Editing a minibinder against ribosomal protein bS6

The site on small ribosomal subunit protein bS6 from Limosilactobacillus fermentum poses a problem of mixed chemistry. Its strands and an adjoining loop expose aromatic and aliphatic side chains among charged ones, so a binder has to cover greasy surface without stranding the nearby charges away from water. All structures and binding effects here are computed, not measured.

Target sequence: METRKYEITYIIRPDIEESAKSELVARFDKILADNGATVVDSADWDTRRFAYQIGKYTEGTYHIVNVTADSDASLNEFDRLAKFSDDILRHMIVKRG

Starting binder, 76 residues: GEPEEIDYEEFYKILRSADKVRILRISPGRTELFIEYSKDGKVRRVVLKISDPDFAALLVSKVKKFYPDVPWEFLQ

Computed backbone of the complex, before any changes:
Amino acid sequence: METRKYEITYIIRPDIEESAKSELVARFDKILADNGATVVDSADWDTRRFAYQIGKYTEGTYHIVNVTADSDASLNEFDRLAKFSDDILRHMIVKRG
Amino acid sequence: GEPEEIDYEEFYKILRSADKVRILRISPGRTELFIEYSKDGKVRRVVLKISDPDFAALLVSKVKKFYPDVPWEFLQ
Repeated sequence: METRKYEITYIIRPDIEESAKSELVARFDKILADNGATVVDSADWDTRRFAYQIGKYTEGTYHIVNVTADSDASLNEFDRLAKFSDDILRHMIVKRG
Repeated sequence: GEPEEIDYEEFYKILRSADKVRILRISPGRTELFIEYSKDGKVRRVVLKISDPDFAALLVSKVKKFYPDVPWEFLQ
């Protein structure tokens, strides 16, 4: 069975309260873990200005999660729920191996 | 020759295996990252299509993580 490596980057709105951000990060890490992924690393990368404004936001905090999984189930669930989150402006899921 | 289009998986494979990497340019609008790399004495040119320009700086940082001497900066 071949383990897949994924990197998930999501951009969090810059005006989120710190405790709400911590809860958001924990919630999405749990979504991944509950759906068959192992979270290897979950950490902020940087706060950056966008090339184009996203709604009212001109910048955001980039959070990066590295996971391993045997299937795409966790990534699909992440993708679905991230699209409904008011706090996640954008996300990108890439397979690393 | 004309650069070969790659996806994110191929991008990371190149970063893990290449002998040397250079960033040639990023397209206007930050939708394409042009890279030259060498492997086994052969030089290849590739283009990574960036699905969202807001991730361009992160992708450049990945190249610099594997090849710290690559002379490229995203300013601001």

The starting design is the first running best. Its helix 2 lies across the target's strands, with helix 1 alongside, near the end of the target chain. All edits are in the binder.

When p.Tyr12Glu + p.Phe55Ala + p.Lys62Arg is introduced, predicted binding is weakened. Originally Phe55, in helix 2, sits among target Thr9, Ile11, Tyr62, Arg90, His91 and Met92, while binder Tyr12 and Lys62 both engage target Glu7. The variant cannot be placed reliably. Losing the Phe55 ring is a plausible cause, though not an isolated one.

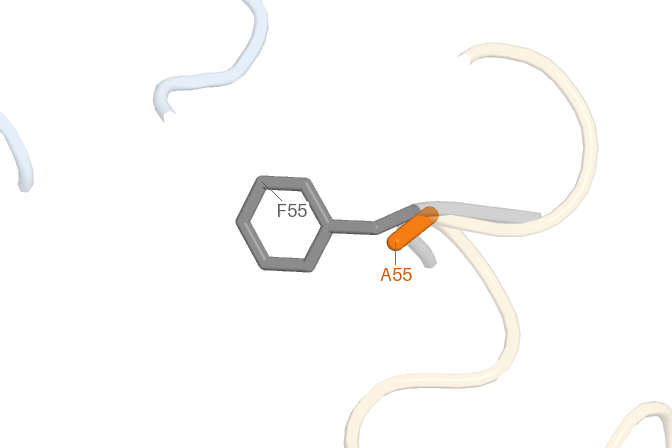
Close-up of p.Phe55Ala with the old binder overlaid on the new pose, old side chain gray and new orange; target residues, blue in close-ups, are too distant to draw. Dashes in these pictures mark polar contacts in a single prediction; some don't hold up in repeat predictions, and the text doesn't count them.

Upon p.Ser51Trp + p.Asp52Arg + p.Phe55Trp, the complex is predicted to form less readily. Binder loop residue Asp52 starts in a salt bridge with target Arg90, which arginine would probably repel. The tryptophans may also crowd the interface, but the new geometry is uncertain.

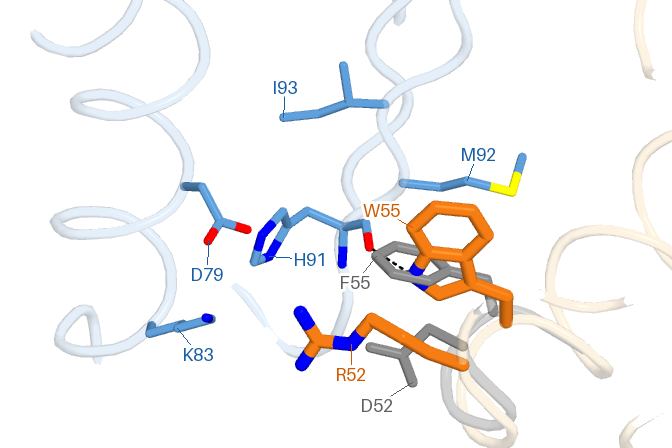
Edits p.Phe55Trp + p.Asp52Arg, old binder overlaid on the new pose, with target Asp79, Lys83, His91, Met92 and Ile93.

The p.Phe55Lys + p.Leu58Tyr form is modelled to grip the target less tightly. Binder Leu58 originally rests against target Thr9, Trp45 and Ile64. No dependable arrangement emerges for the variant, though burying a lysine charge in place of the Phe55 ring is likely costly.

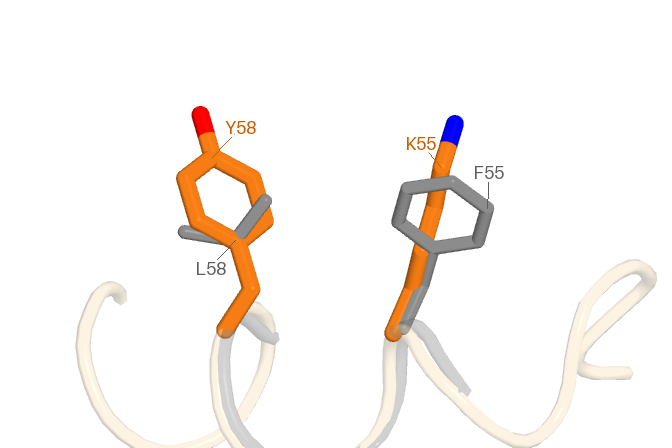
Edits p.Phe55Lys + p.Leu58Tyr, old binder overlaid on the new pose, with no target residue within drawing range.

Given p.Tyr8Phe + p.Leu59Tyr, the variant is expected to surpass the running best in binding. Phe8, in helix 1, keeps the tyrosine's contacts with target Met92 and Val94. Tyr59, in helix 2, reaches target Met92, whereas leucine makes no lasting contact. Aromatic rings pair well with methionine, which may explain the gain. Both edits carry forward.

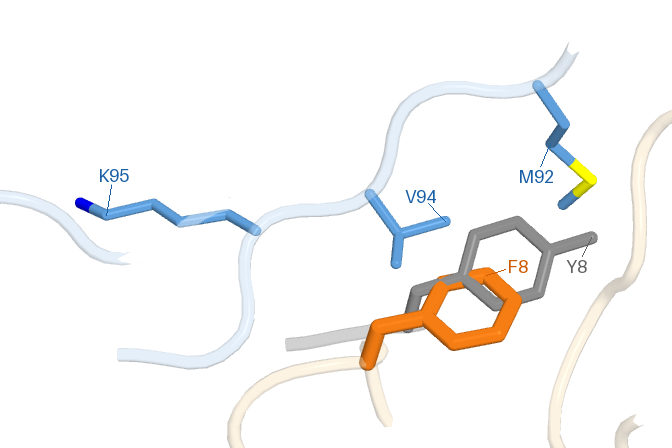
Edit p.Tyr8Phe with target Met92, Val94 and Lys95.

Swapping in p.Phe55Trp + p.Tyr59Leu is predicted to leave a far weaker binder. This removes the new ring beside target Met92 and enlarges the closely surrounded one at binder position 55. Either could hurt, and the modelled complex is too uncertain to say which.

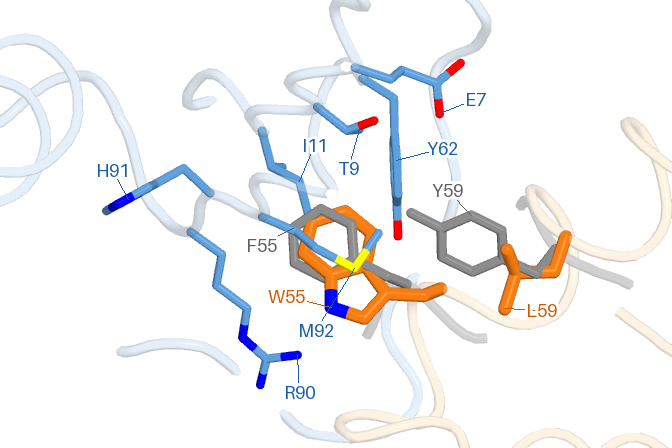
Edits p.Phe55Trp + p.Tyr59Leu with target Glu7, Thr9, Ile11, Tyr62 and Met92.

The p.Glu9Thr + p.Ser51Ile variant: no predicted gain, no loss. In helix 1, Glu9 lies along target Lys95, Arg96 and Gly97, and threonine hydrogen-bonds to their backbone. Binder Ile51 loses serine's glancing contact with target Met92. Contacts elsewhere come and go, perhaps cancelling, and neither edit is kept.

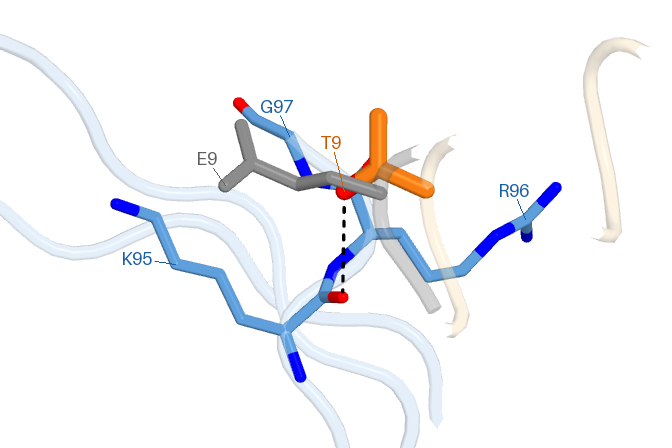
Edit p.Glu9Thr with target Lys95, Arg96 and Gly97.

When p.Glu9Trp + p.Gln76Tyr is introduced, computed binding is essentially unchanged. Binder Trp9 leans on target Arg96 but gives up the backbone hydrogen bond to target Lys95, while the binder's terminal residue 76 stays uninvolved. The binder shifts, trading some strand contacts for loop contacts on the target. The running best stands.

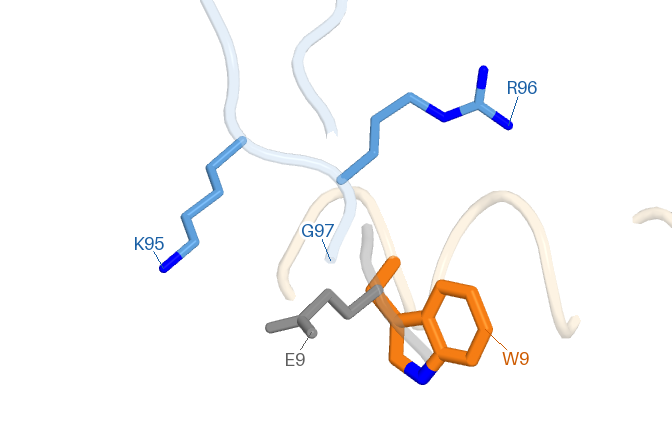
Edit p.Glu9Trp with target Lys95, Arg96 and Gly97.

Upon p.Phe8Leu + p.Glu9Ala + p.Phe74Asp, the complex is predicted to form far less readily. No trustworthy placement results. Smaller side chains on helix 1 may loosen its hold around target Val94 and Lys95. Binder Phe74, in strand 4, has no persistent target contact, so any harm from aspartate there may come through the binder's own fold.

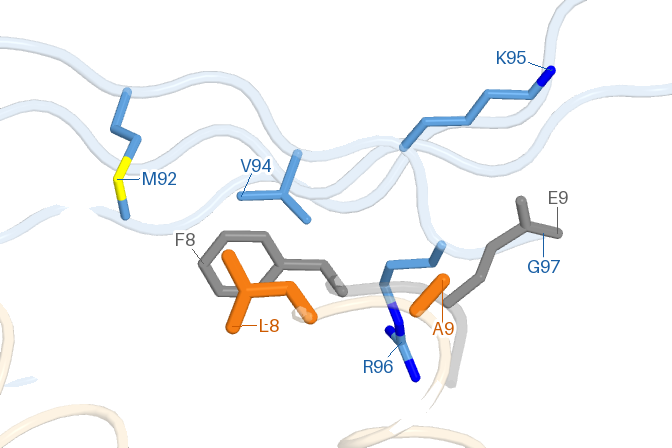
Edits p.Glu9Ala + p.Phe8Leu with target Met92, Val94, Lys95, Arg96 and Gly97.

The p.Glu2Gly + p.Tyr12Phe + p.Asp54His form is modelled to grip far more tightly. Near the start of helix 2, His54 gives up aspartate's salt bridge to target Arg90 but keeps the backbone hydrogen bond to target Tyr62. It nestles against target loop residues Phe50, Tyr52 and Ile54 and hydrogen-bonds to the Tyr52 backbone. Binder Pro53 now meets that tyrosine too. A flat, polar ring seems suited to a loop offering both greasy side chains and an available backbone. Binder Phe12 stays against target Arg96 without the hydrogen bond to target Glu7, and binder position 2 remains uninvolved. All three edits carry forward.

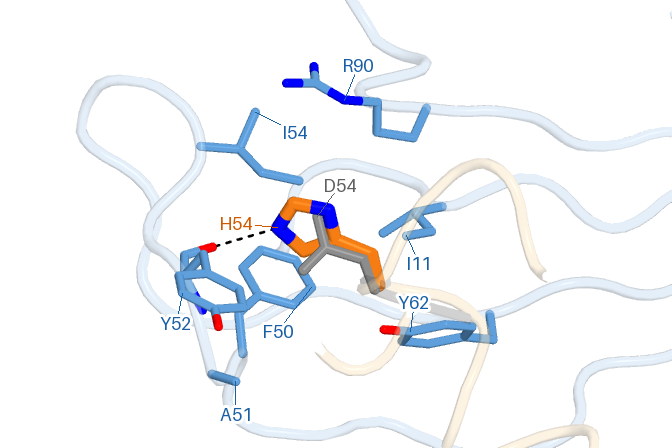
Edit p.Asp54His with target Phe50, Tyr52, Ile54, Tyr62 and Arg90.

Given p.Phe12Asp + p.Arg30Ala + p.Phe55Gln, the variant is expected to fall far short of the running best in binding. Two interface rings become polar, and binder loop residue Arg30 loses the side chain lying by target Ala51. Lost hydrophobic burial is a reasonable inference, although the new contacts cannot be assigned.

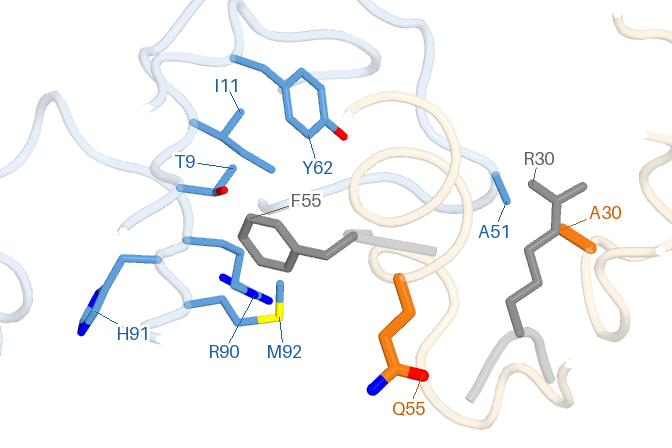
Edits p.Phe55Gln + p.Arg30Ala with target Thr9, Ile11, Ala51, Tyr62 and Met92.

Swapping in p.Asp52Glu + p.His54Ile + p.Lys62Arg is predicted to leave a much weaker binder. Binder Glu52 and Arg62 preserve the salt bridges to target Arg90 and Glu7, respectively. The new isoleucine still touches the target loop but cannot hydrogen-bond to its backbone as histidine does, suggesting that hydrophobic contact alone is insufficient. Binder Arg16 also approaches the like-charged target Arg96, and some contact with target Met92 is lost, so the cause may be shared.

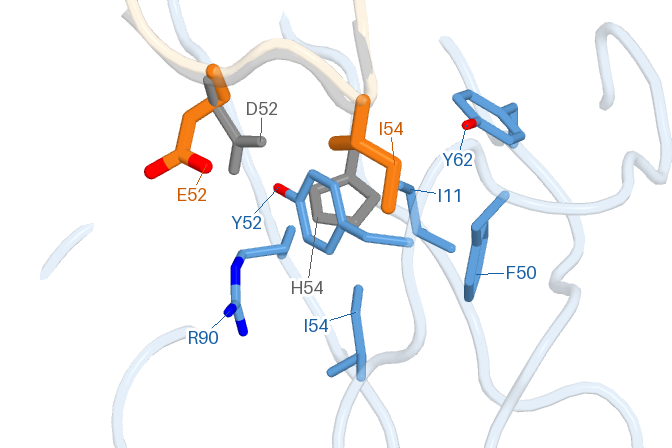
Edits p.His54Ile + p.Asp52Glu with target Ile11, Phe50, Tyr52, Ile54, Tyr62 and Arg90.

The p.Ile26Val + p.Ala56Met + p.Trp72Val variant: a keeper, predicted to bind slightly better. These positions, in strand 1, helix 2 and strand 4, make no sustained target contact before or after. Binder Ala57 regains target Arg48 while helix 1 sheds some contacts, which does not explain the small gain. This becomes the running best.

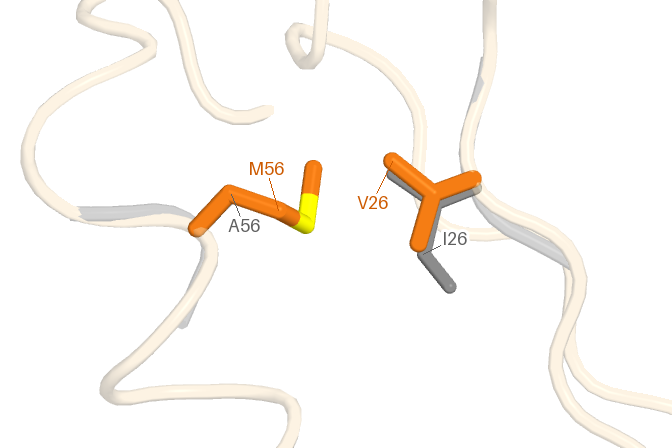
Edits p.Ile26Val + p.Ala56Met, with no target residue near enough to draw.

When p.Pro28Glu + p.Ala57Asp + p.Leu58Tyr is introduced, predicted binding stays about level. Binder Asp57 turns a simple contact with target Arg48 into a salt bridge. Binder Tyr58 keeps target Trp45 and Ile64 and hydrogen-bonds to target Glu7, while binder position 28 still only grazes target Tyr52. The new polar bonds may merely repay the cost of shedding water. The edits are not kept.

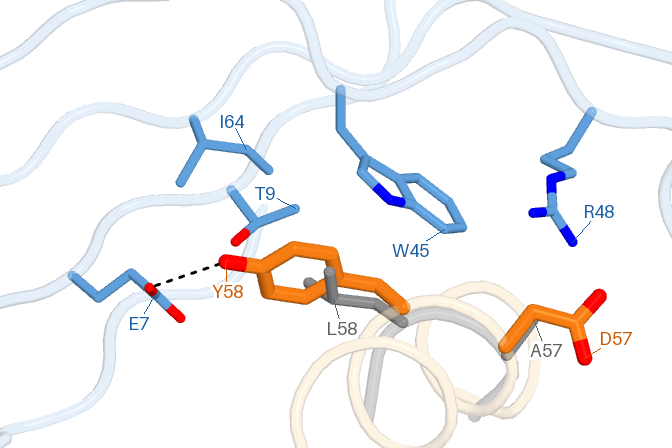
Edits p.Leu58Tyr + p.Ala57Asp with target Glu7, Thr9, Trp45, Arg48 and Ile64.

Upon p.Phe8Tyr + p.Phe12Tyr + p.Tyr67Phe, the complex is predicted to form about as readily. The helix 1 rings stay on target Val94 and Arg96, binder Tyr12 recovers its hydrogen bond to target Glu7, and binder loop position 67 remains uninvolved. The hydroxyls seem to matter little, pointing indirectly to binder Tyr59 and His54 as the sources of the earlier gains. The running best is unchanged.

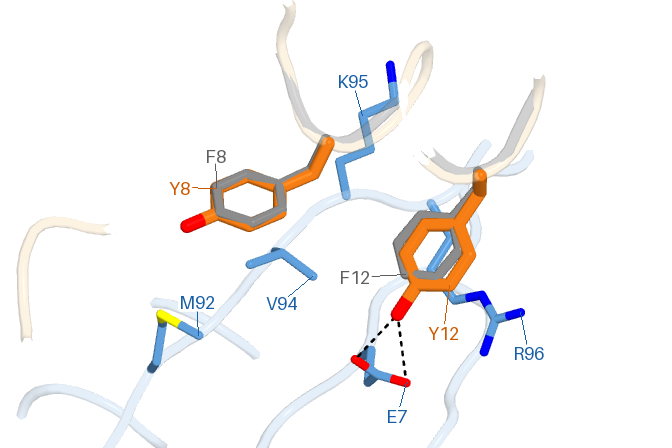
Edits p.Phe12Tyr + p.Phe8Tyr with target Glu7, Met92, Val94, Lys95 and Arg96.

The p.His54Leu + p.Phe55Trp form is modelled to grip far less tightly. Tryptophan touches the same target residues as phenylalanine, but the binder shifts. Leucine leaves histidine's partners for target Lys56, Tyr57 and Arg90, and its position's hydrogen bonds vanish. Binder Arg30 and Pro53 also release the target loop. The larger ring may displace a helix that histidine no longer secures.

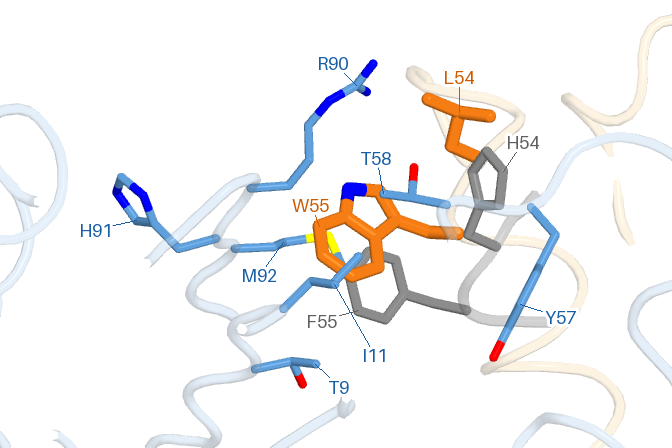
Edits p.Phe55Trp + p.His54Leu with target Thr9, Ile11, Tyr57, Arg90, His91 and Met92.

The overall best carries p.Glu2Gly + p.Tyr8Phe + p.Tyr12Phe + p.Ile26Val + p.Asp54His + p.Ala56Met + p.Leu59Tyr + p.Trp72Val. It is predicted to bind far better than the start, with a confidently modelled interface.

Final sequence: GGPEEIDFEEFFKILRSADKVRILRVSPGRTELFIEYSKDGKVRRVVLKISDPHFMALYVSKVKKFYPDVPVEFLQ

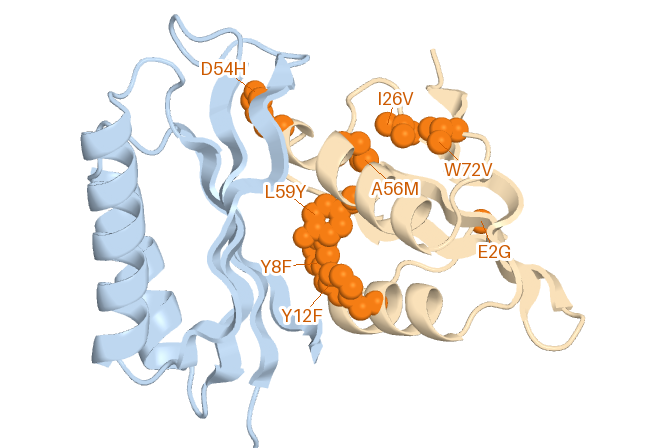
The whole final complex, target pale blue and binder pale orange, with side chains that differ from the start as orange spheres.

The predictions favor an interface carried by helix 2. They favor phenylalanine at binder position 55, amid target Ile11, Tyr62 and Met92, and histidine at 54, where a ring can both cover the target loop and hydrogen-bond to it. Binder Tyr59 adds contact with target Met92 and, in the final design, a hydrogen bond to target Glu7. An acid at binder position 52 and a base at 62 complement target Arg90 and Glu7. Either phenylalanine or tyrosine serves at binder positions 8 and 12, and positions 9, 57 and 58 tolerate some change without evident profit from extra polar bonds.

Because every variant combines edits, these preferences are inferences. On that footing, the predictions argue against a smaller, larger, polar or charged replacement for binder Phe55, against a purely aliphatic side chain at binder position 54, and against stripping the rings at positions 8 and 12 from helix 1.